The target is a YbaK/aminoacyl-tRNA synthetase-associated domain-containing protein from Patescibacteria bacterium.

Target sequence: MSKQHRDTILHMVRERNLPHKHDVHEPVRTSQEASDLRGVSMSSGAKAIVVRGKKSKESWLVVIPADRKVDMKTIQQVVGEKLSFHPDVENEFDCEPGSVPPFGSVLGLQTYADNNLEDTLNFNIGLRTDSLQISKTDYLSLETPILGNFSINL

Starting minibinder sequence: DALEELFLVVQYFLSLMRRFRRRERRLEKRLRRAPSGSGSKGGKQSRIRINAIAQQLRSLRERMRQAMQRFQRRMRRLARRMRRERRRDR

Every structure and binding outcome here comes from computation, and none has been measured in an experiment.

What happens with glycine in place of Leu8? This leucine sits in the binder's first helix and only grazes the target's Gln4.

Prediction: The edit is expected to make little difference. Glycine stays at the fringe of Gln4, while the binder's Arg63 loses contact with the target's Ser105. The leucine probably contributes too little to be missed, and the starting design stays in place.

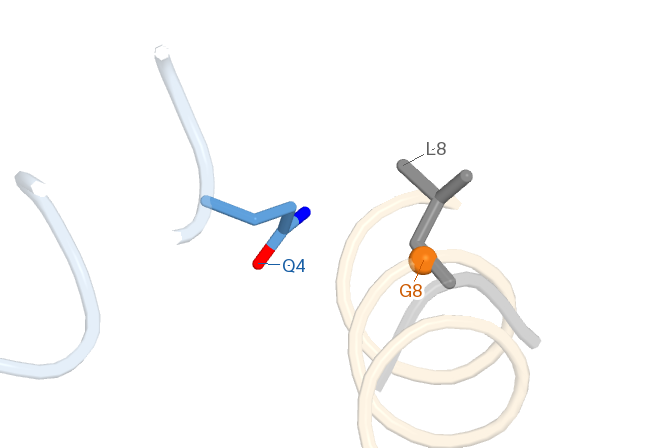
Glycine in place of Leu8 near the target's Gln4, with the old side chain in gray, the new one in orange and target residues in blue. Dashes in these pictures mark polar contacts in a single prediction; a bond that most other predictions lack is treated as absent in the text.

How does the binder fare with phenylalanine in place of Arg23? From the first helix, this arginine hydrogen bonds to the backbone of the target's Ser59 and rests against its Trp60.

Prediction: This edit is predicted to be severely damaging, and it is dropped. The candidate cannot be placed reliably on the target. A likely reason is that a rigid, nonpolar ring can neither donate a hydrogen bond nor bend toward the backbone as arginine does.

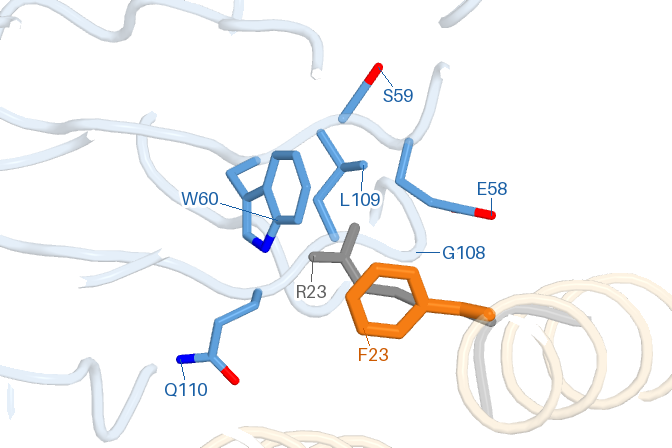
Phenylalanine in place of Arg23, laid onto the earlier design's pose, with the target's Glu58, Ser59 and Trp60.

What about serine in place of Gln55, a residue in the binder's second helix that leans on the target's Ile146?

Prediction: Binding is expected to stay much the same, so the edit is not adopted. The shorter serine makes no lasting contact with the target, which suggests that the touch on Ile146 is worth little.

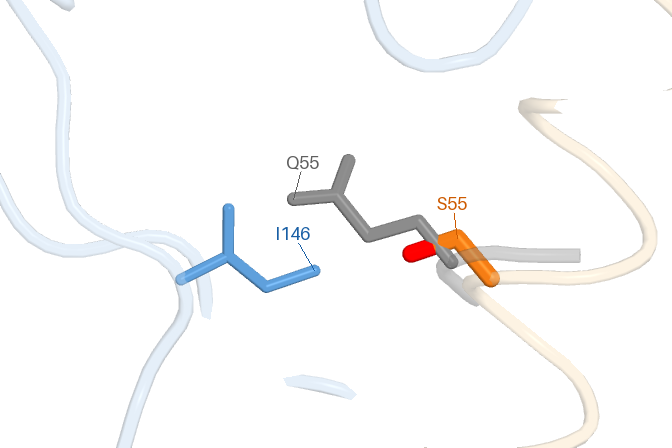
Serine in place of Gln55, beside the target's Ile146.

What follows from histidine in place of Tyr12? This first-helix tyrosine nestles against the target's Met1, Gln4, His5 and Thr8, and hydrogen bonds to His5 and the backbone of Val106.

Prediction: The edit is expected to hurt badly and is discarded. No dependable bound arrangement emerges. Histidine is aromatic too, but its smaller, more polar ring may cover the start of the target chain poorly.

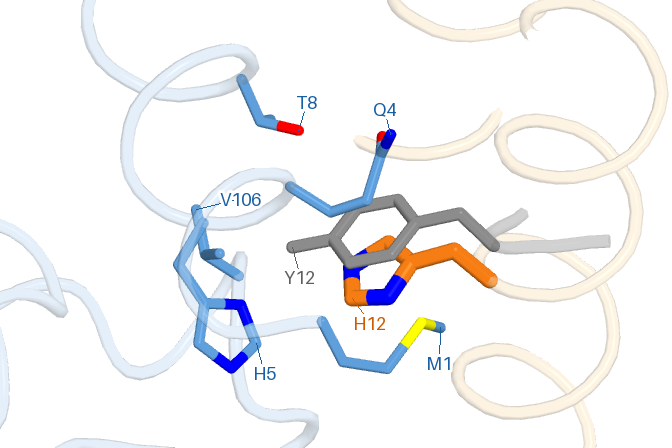
Histidine in place of Tyr12, with the target's Met1, Gln4, His5, Thr8 and Val106.

What is the effect of tryptophan in place of Leu16? One helical turn beyond the binder's Tyr12, this leucine makes a hydrophobic contact with the target's Val106.

Prediction: Tryptophan is predicted to impair binding sharply, and the starting design remains the best design so far. The candidate's position on the target becomes uncertain. There is probably too little room for a bulky double ring where the helix passes Val106.

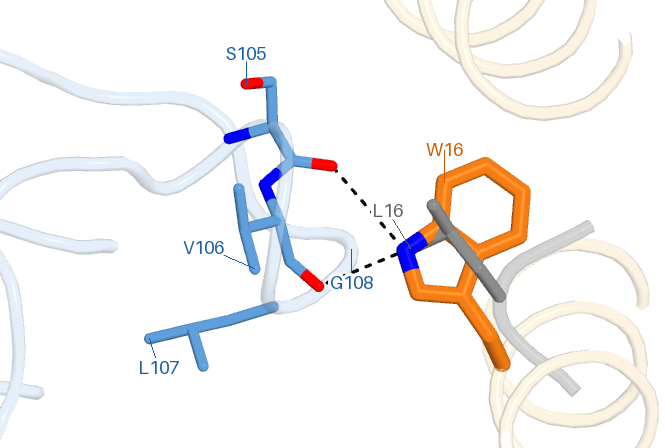
Tryptophan in place of Leu16, next to the target's Ser105, Val106, Leu107 and Gly108.

How does glutamine in place of Arg63 play out? This second-helix arginine lies against the target's Ser105 and Gln110, hydrogen bonds to the backbones of Leu109 and Glu143, and forms a salt bridge with Glu143.

Prediction: The edit is predicted to improve binding, making this candidate the best design so far. Glutamine keeps the Ser105 contact and the bond to Leu109 but gives up the rest. Those losses do not explain the gain. One possibility is that a long, charged side chain is costly to bury here, even with a salt bridge to compensate.

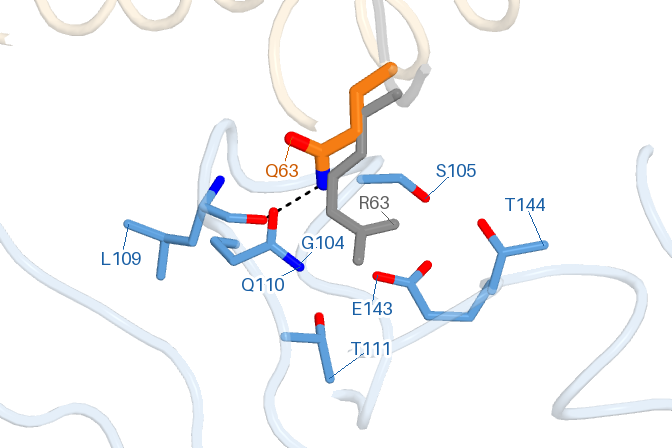
Glutamine in place of Arg63, with the target's Ser105, Leu109, Gln110 and Glu143.

With Gln63 carried forward, what comes of tyrosine in place of Leu60? This leucine in the binder's second helix just brushes the target's Gln110.

Prediction: The edit is predicted to be tolerated, with no real gain, and is not kept. Tyrosine settles against the target's Leu109 and Gln110 and hydrogen bonds to the Gln110 backbone. There appears to be room for a ring, though the new bond may merely replace one that water would supply.

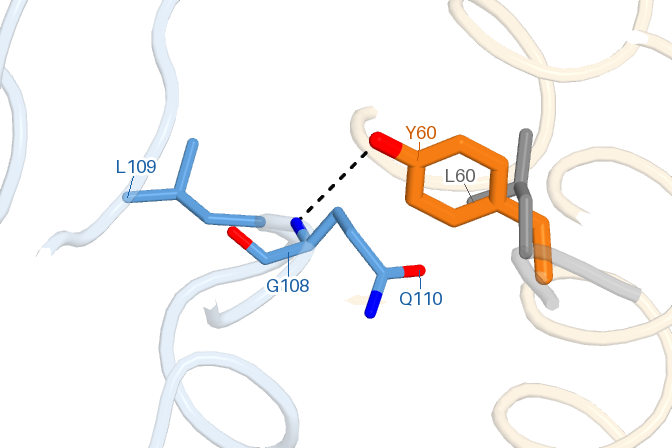
Tyrosine in place of Leu60, alongside the target's Gly108, Leu109 and Gln110.

What happens with methionine in place of Tyr12? The binder's tyrosine touches the target's Met1, Gln4, His5 and Thr8, with hydrogen bonds to His5 and the Val106 backbone.

Prediction: A large drop in binding is predicted, so tyrosine stays. Methionine reaches only Met1 and Gln4 and makes neither bond. The binder's Leu16 also slips off the target's Val106, and its Gln56 loses a hydrogen bond to the target's Trp60. New bonds from the binder's Arg19 and Gln56 to the target backbone do not make up for this. A flexible chain seems a poor substitute for a broad, flat ring.

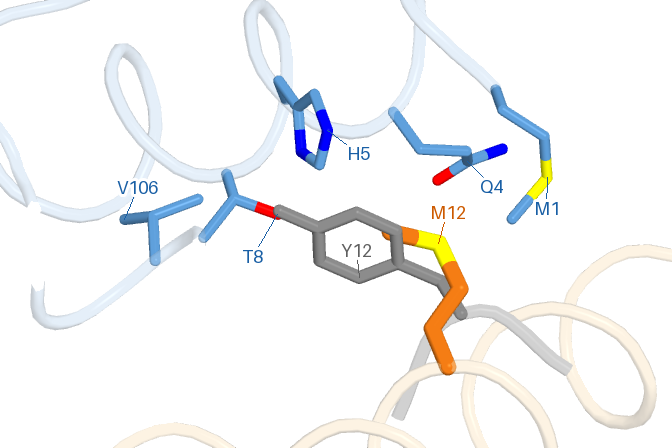
Methionine in place of Tyr12, with the target's Met1, Gln4, His5, Thr8 and Val106.

What does glutamate in place of Gln56 do? This second-helix glutamine hydrogen bonds to Trp60, on one of the target's strands.

Prediction: Glutamate is predicted to be advantageous, and it joins Gln63 in the best design so far. It keeps the bond to Trp60, adds one to the target's Tyr112, and fits against Gln110 and Tyr112, although the binder's Tyr12 loses touch with the target's Thr8. Glutamate is nearly the same shape as glutamine, but both its side-chain oxygens accept hydrogen bonds. That plausibly suits a site where a tryptophan NH and a tyrosine hydroxyl can each donate one.

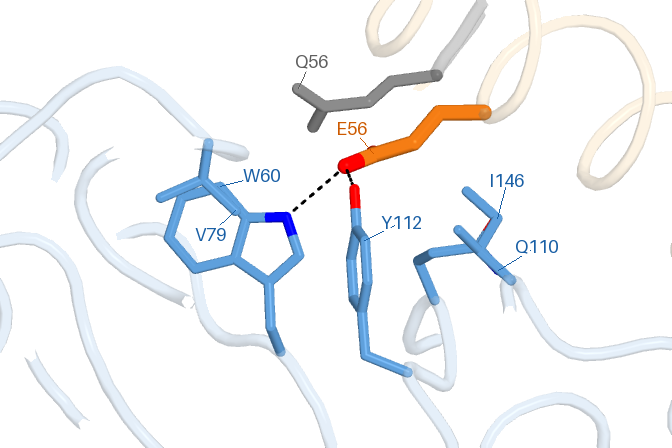
Glutamate in place of Gln56, with the target's Trp60, Gln110 and Tyr112.

How about aspartate in place of Glu5, which sits early in the binder's first helix and has no consistent partner on the target?

Prediction: The edit is expected to be neutral and is left behind. Aspartate also stays clear of the target, while the binder's distant Arg74 picks up a hydrogen bond to the target's Thr8. Shortening an acidic side chain outside the interface probably changes little that matters.

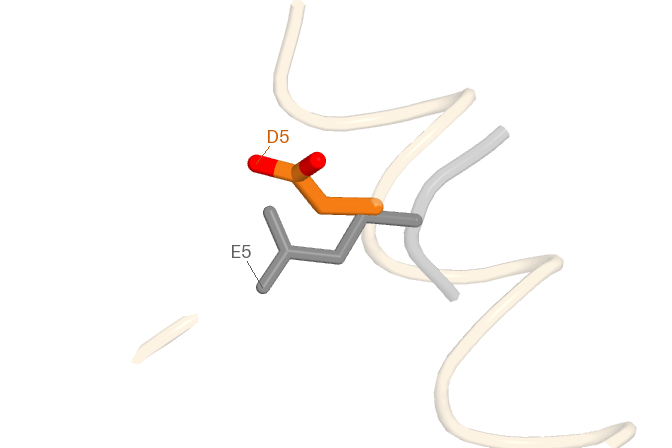
Aspartate in place of Glu5, with no target residue close enough to be drawn.

What is the result of serine in place of Arg77? Well along the second helix, this arginine hydrogen bonds to the target's His11 and forms a salt bridge with its Glu15.

Prediction: Little change in binding is predicted, and the arginine is retained. Serine holds neither partner, though the binder's Gln63 regains its bond to the backbone of the target's Leu109. Charge pairs at the edge of an interface compete with water, which may be why this one is dispensable.

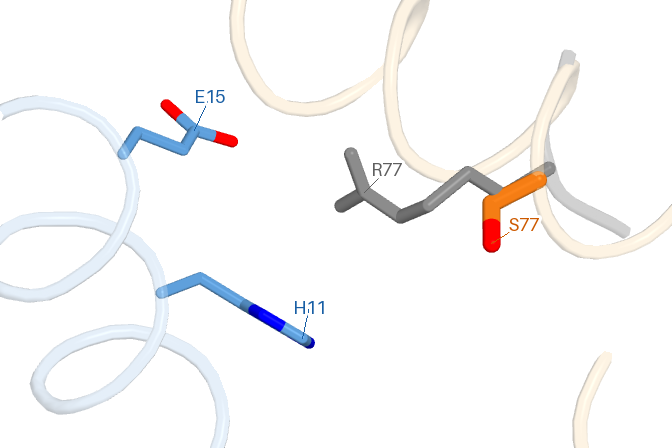
Serine in place of Arg77, near the target's His11 and Glu15.

How does the design respond to alanine in place of Leu16, the first-helix residue that rests on the target's Val106?

Prediction: Alanine is predicted to be tolerated but brings no advantage, so it is not adopted. It only skims the target from Ser105 to Gly108. Its neighbours adjust: the binder's Phe20 reaches the target's Leu109, for instance, while its Tyr12 loses the bond to the Val106 backbone. Taken with the tryptophan result, this suggests that overfilling the position costs far more than underfilling it.

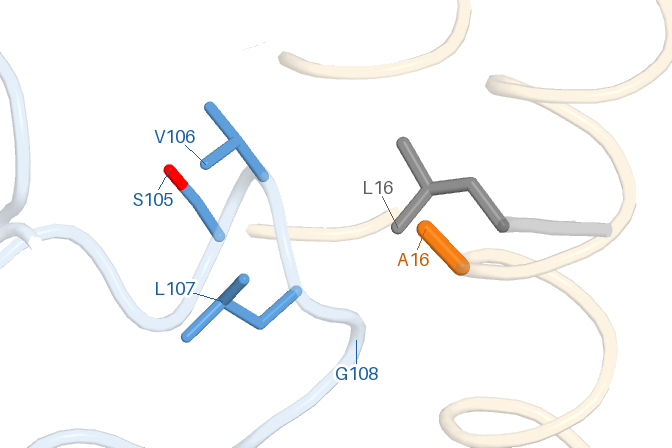
Alanine in place of Leu16, next to the target's Ser105, Val106, Leu107 and Gly108.

What about phenylalanine in place of Gln63? In the best design so far, this second-helix glutamine lies against the target's Ser105.

Prediction: The edit is expected neither to help nor to hurt, and glutamine stays. The ring touches the target's Ser105 and Glu143, while the binder's Arg23 shifts from the target's Gly108 loop toward Glu58 and Ser59. Two very different uncharged residues fare alike here, hinting that the earlier gain comes mainly from removing arginine.

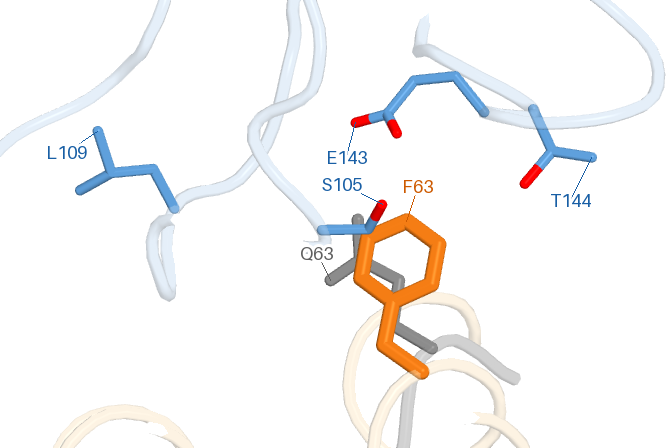
Phenylalanine in place of Gln63, with the target's Ser105, Leu109, Glu143 and Thr144.

What comes of leucine in place of Phe20, whose ring extends from the first helix over the target's Ser105 and Gly108?

Prediction: Binding is predicted to be about level, and the edit goes no further. Leucine keeps only the Gly108 contact. The binder's Leu16 comes away from the target's Val106, and its Arg70 meets the target's Thr8. A somewhat smaller hydrophobic side chain seems enough to cover this spot.

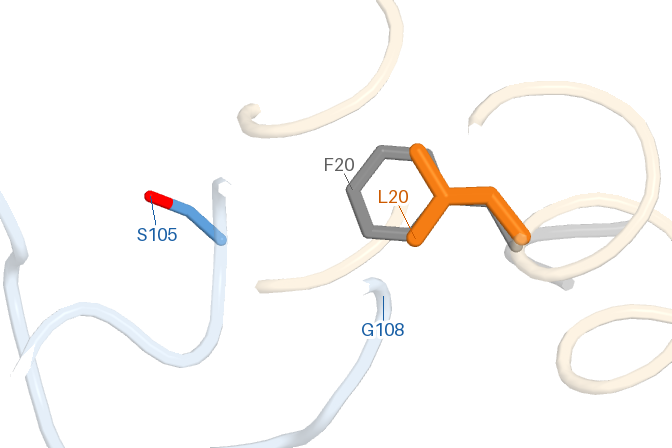
Leucine in place of Phe20, beside the target's Ser105 and Gly108.

What happens with isoleucine in place of Leu16, the binder's hydrophobic contact with the target's Val106?

Prediction: This edit is predicted to be tolerated without improving anything, so leucine remains. Isoleucine keeps the Val106 contact, and nearby the binder's Arg19 trades a salt bridge with the target's Glu92 for a bond to the Leu107 backbone. The two isomers are equal in size, which fits the idea that bulk matters more here than exact shape.

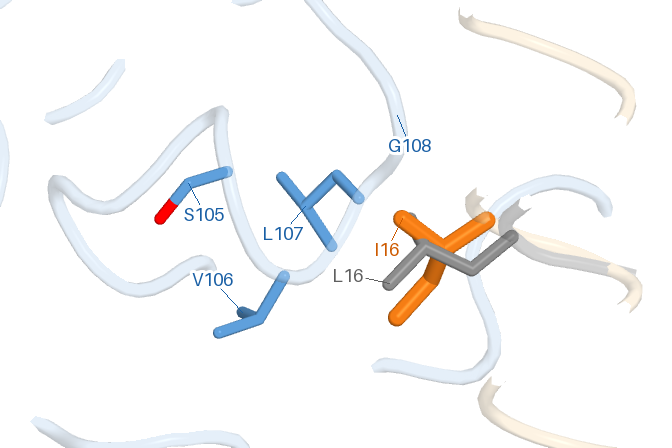
Isoleucine in place of Leu16, next to the target's Ser105, Val106, Leu107 and Gly108.

How does the binder fare with asparagine in place of Ala52? This small second-helix residue comes only just within reach of the target's Val78.

Prediction: The edit is expected to help, and it joins Glu56 and Gln63 in the best design so far. Asparagine hydrogen bonds to the backbone of Val78, and the binder's Gln63 again bonds to the backbone of the target's Leu109. The amide probably supplies the reach and the hydrogen-bond donor that alanine's methyl group lacks.

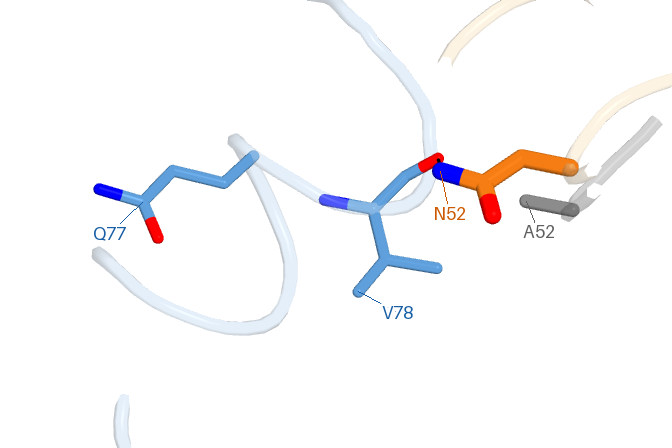
Asparagine in place of Ala52, with the target's Gln77 and Val78.

What is the effect of phenylalanine in place of Tyr12? The binder's tyrosine now sits against the target's Met1, Gln4 and His5, and hydrogen bonds to His5 and the Val106 backbone.

Prediction: Binding is expected to be essentially unchanged, and tyrosine is kept. Phenylalanine loses both bonds but preserves the packing, while the binder's Glu56 eases away from the target's Tyr112. Given the results for histidine and methionine, the six-membered aromatic ring appears to matter much more than the hydroxyl.

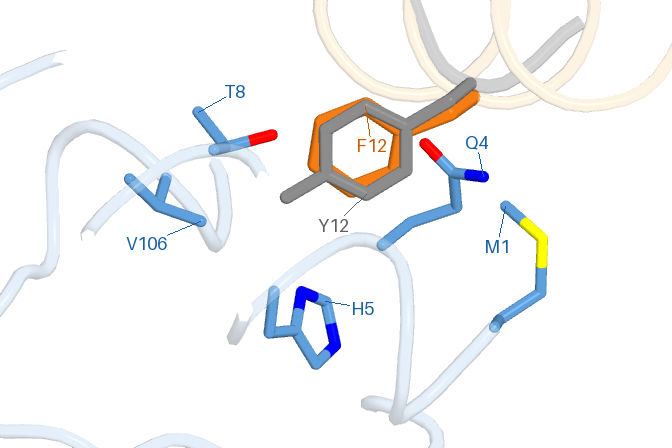
Phenylalanine in place of Tyr12, with the target's Met1, Gln4, His5, Thr8 and Val106.

What does asparagine in place of Val9 do? This first-helix valine has only a glancing contact with the target's Gln4.

Prediction: The edit is predicted to be neutral and is not taken up. Asparagine remains just as marginal to Gln4, and the binder's Arg74 loses contact with the target's His11. The position is probably too peripheral for its polarity to matter.

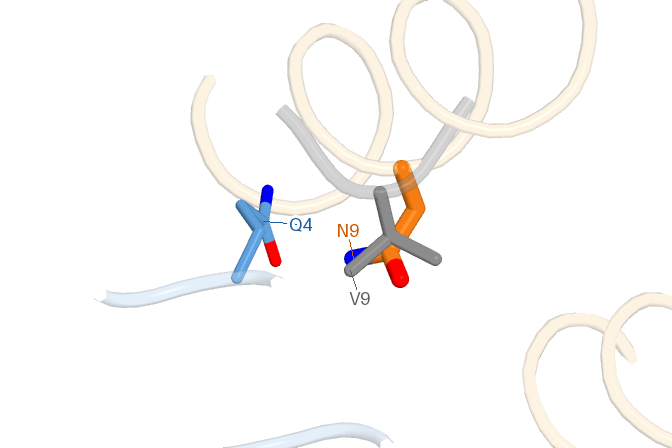
Asparagine in place of Val9, near the target's Gln4.

The best design overall carries asparagine in place of Ala52, glutamate in place of Gln56 and glutamine in place of Arg63, all in the second helix. It is predicted to bind far better than the starting design, with a confidently modelled interface.

Final sequence: DALEELFLVVQYFLSLMRRFRRRERRLEKRLRRAPSGSGSKGGKQSRIRINNIAQELRSLREQMRQAMQRFQRRMRRLARRMRRERRRDR

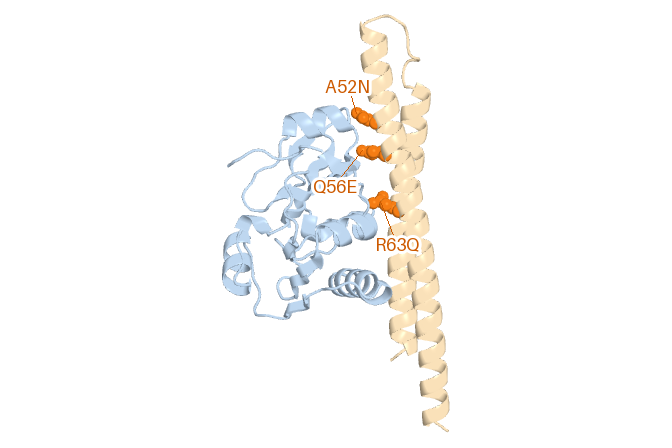
The whole final complex, with the target in pale blue, the binder in pale orange and the side chains that differ from the start as orange spheres.

So what does this target want? On the binder's first helix, the predictions favor tyrosine or phenylalanine at position 12, lying against the target's Met1, Gln4 and His5. They favor keeping arginine at 23, which in the final model pairs with the target's Glu58 and bonds to the Ser59 backbone, though only one alternative is tested. Between these, position 16 accepts a small or medium aliphatic side chain facing the target's Val106, and position 20 accepts phenylalanine or leucine over its Gly108.

On the second helix, the predictions favor asparagine at 52 for the backbone of the target's Val78, glutamate at 56 for its Trp60 and Tyr112, and an uncharged residue such as glutamine or phenylalanine at 63, beside its Ser105. Binder positions 5, 8, 9, 55, 60 and 77 appear forgiving of the edits tried.

The predictions argue strongly against histidine or methionine at binder position 12, tryptophan at 16 and phenylalanine at 23, and more moderately against arginine at 63. They also caution against judging a side chain by how much it touches: Tyr60 gains contacts with no predicted benefit, while Gln63 gives up a salt bridge and is expected to help.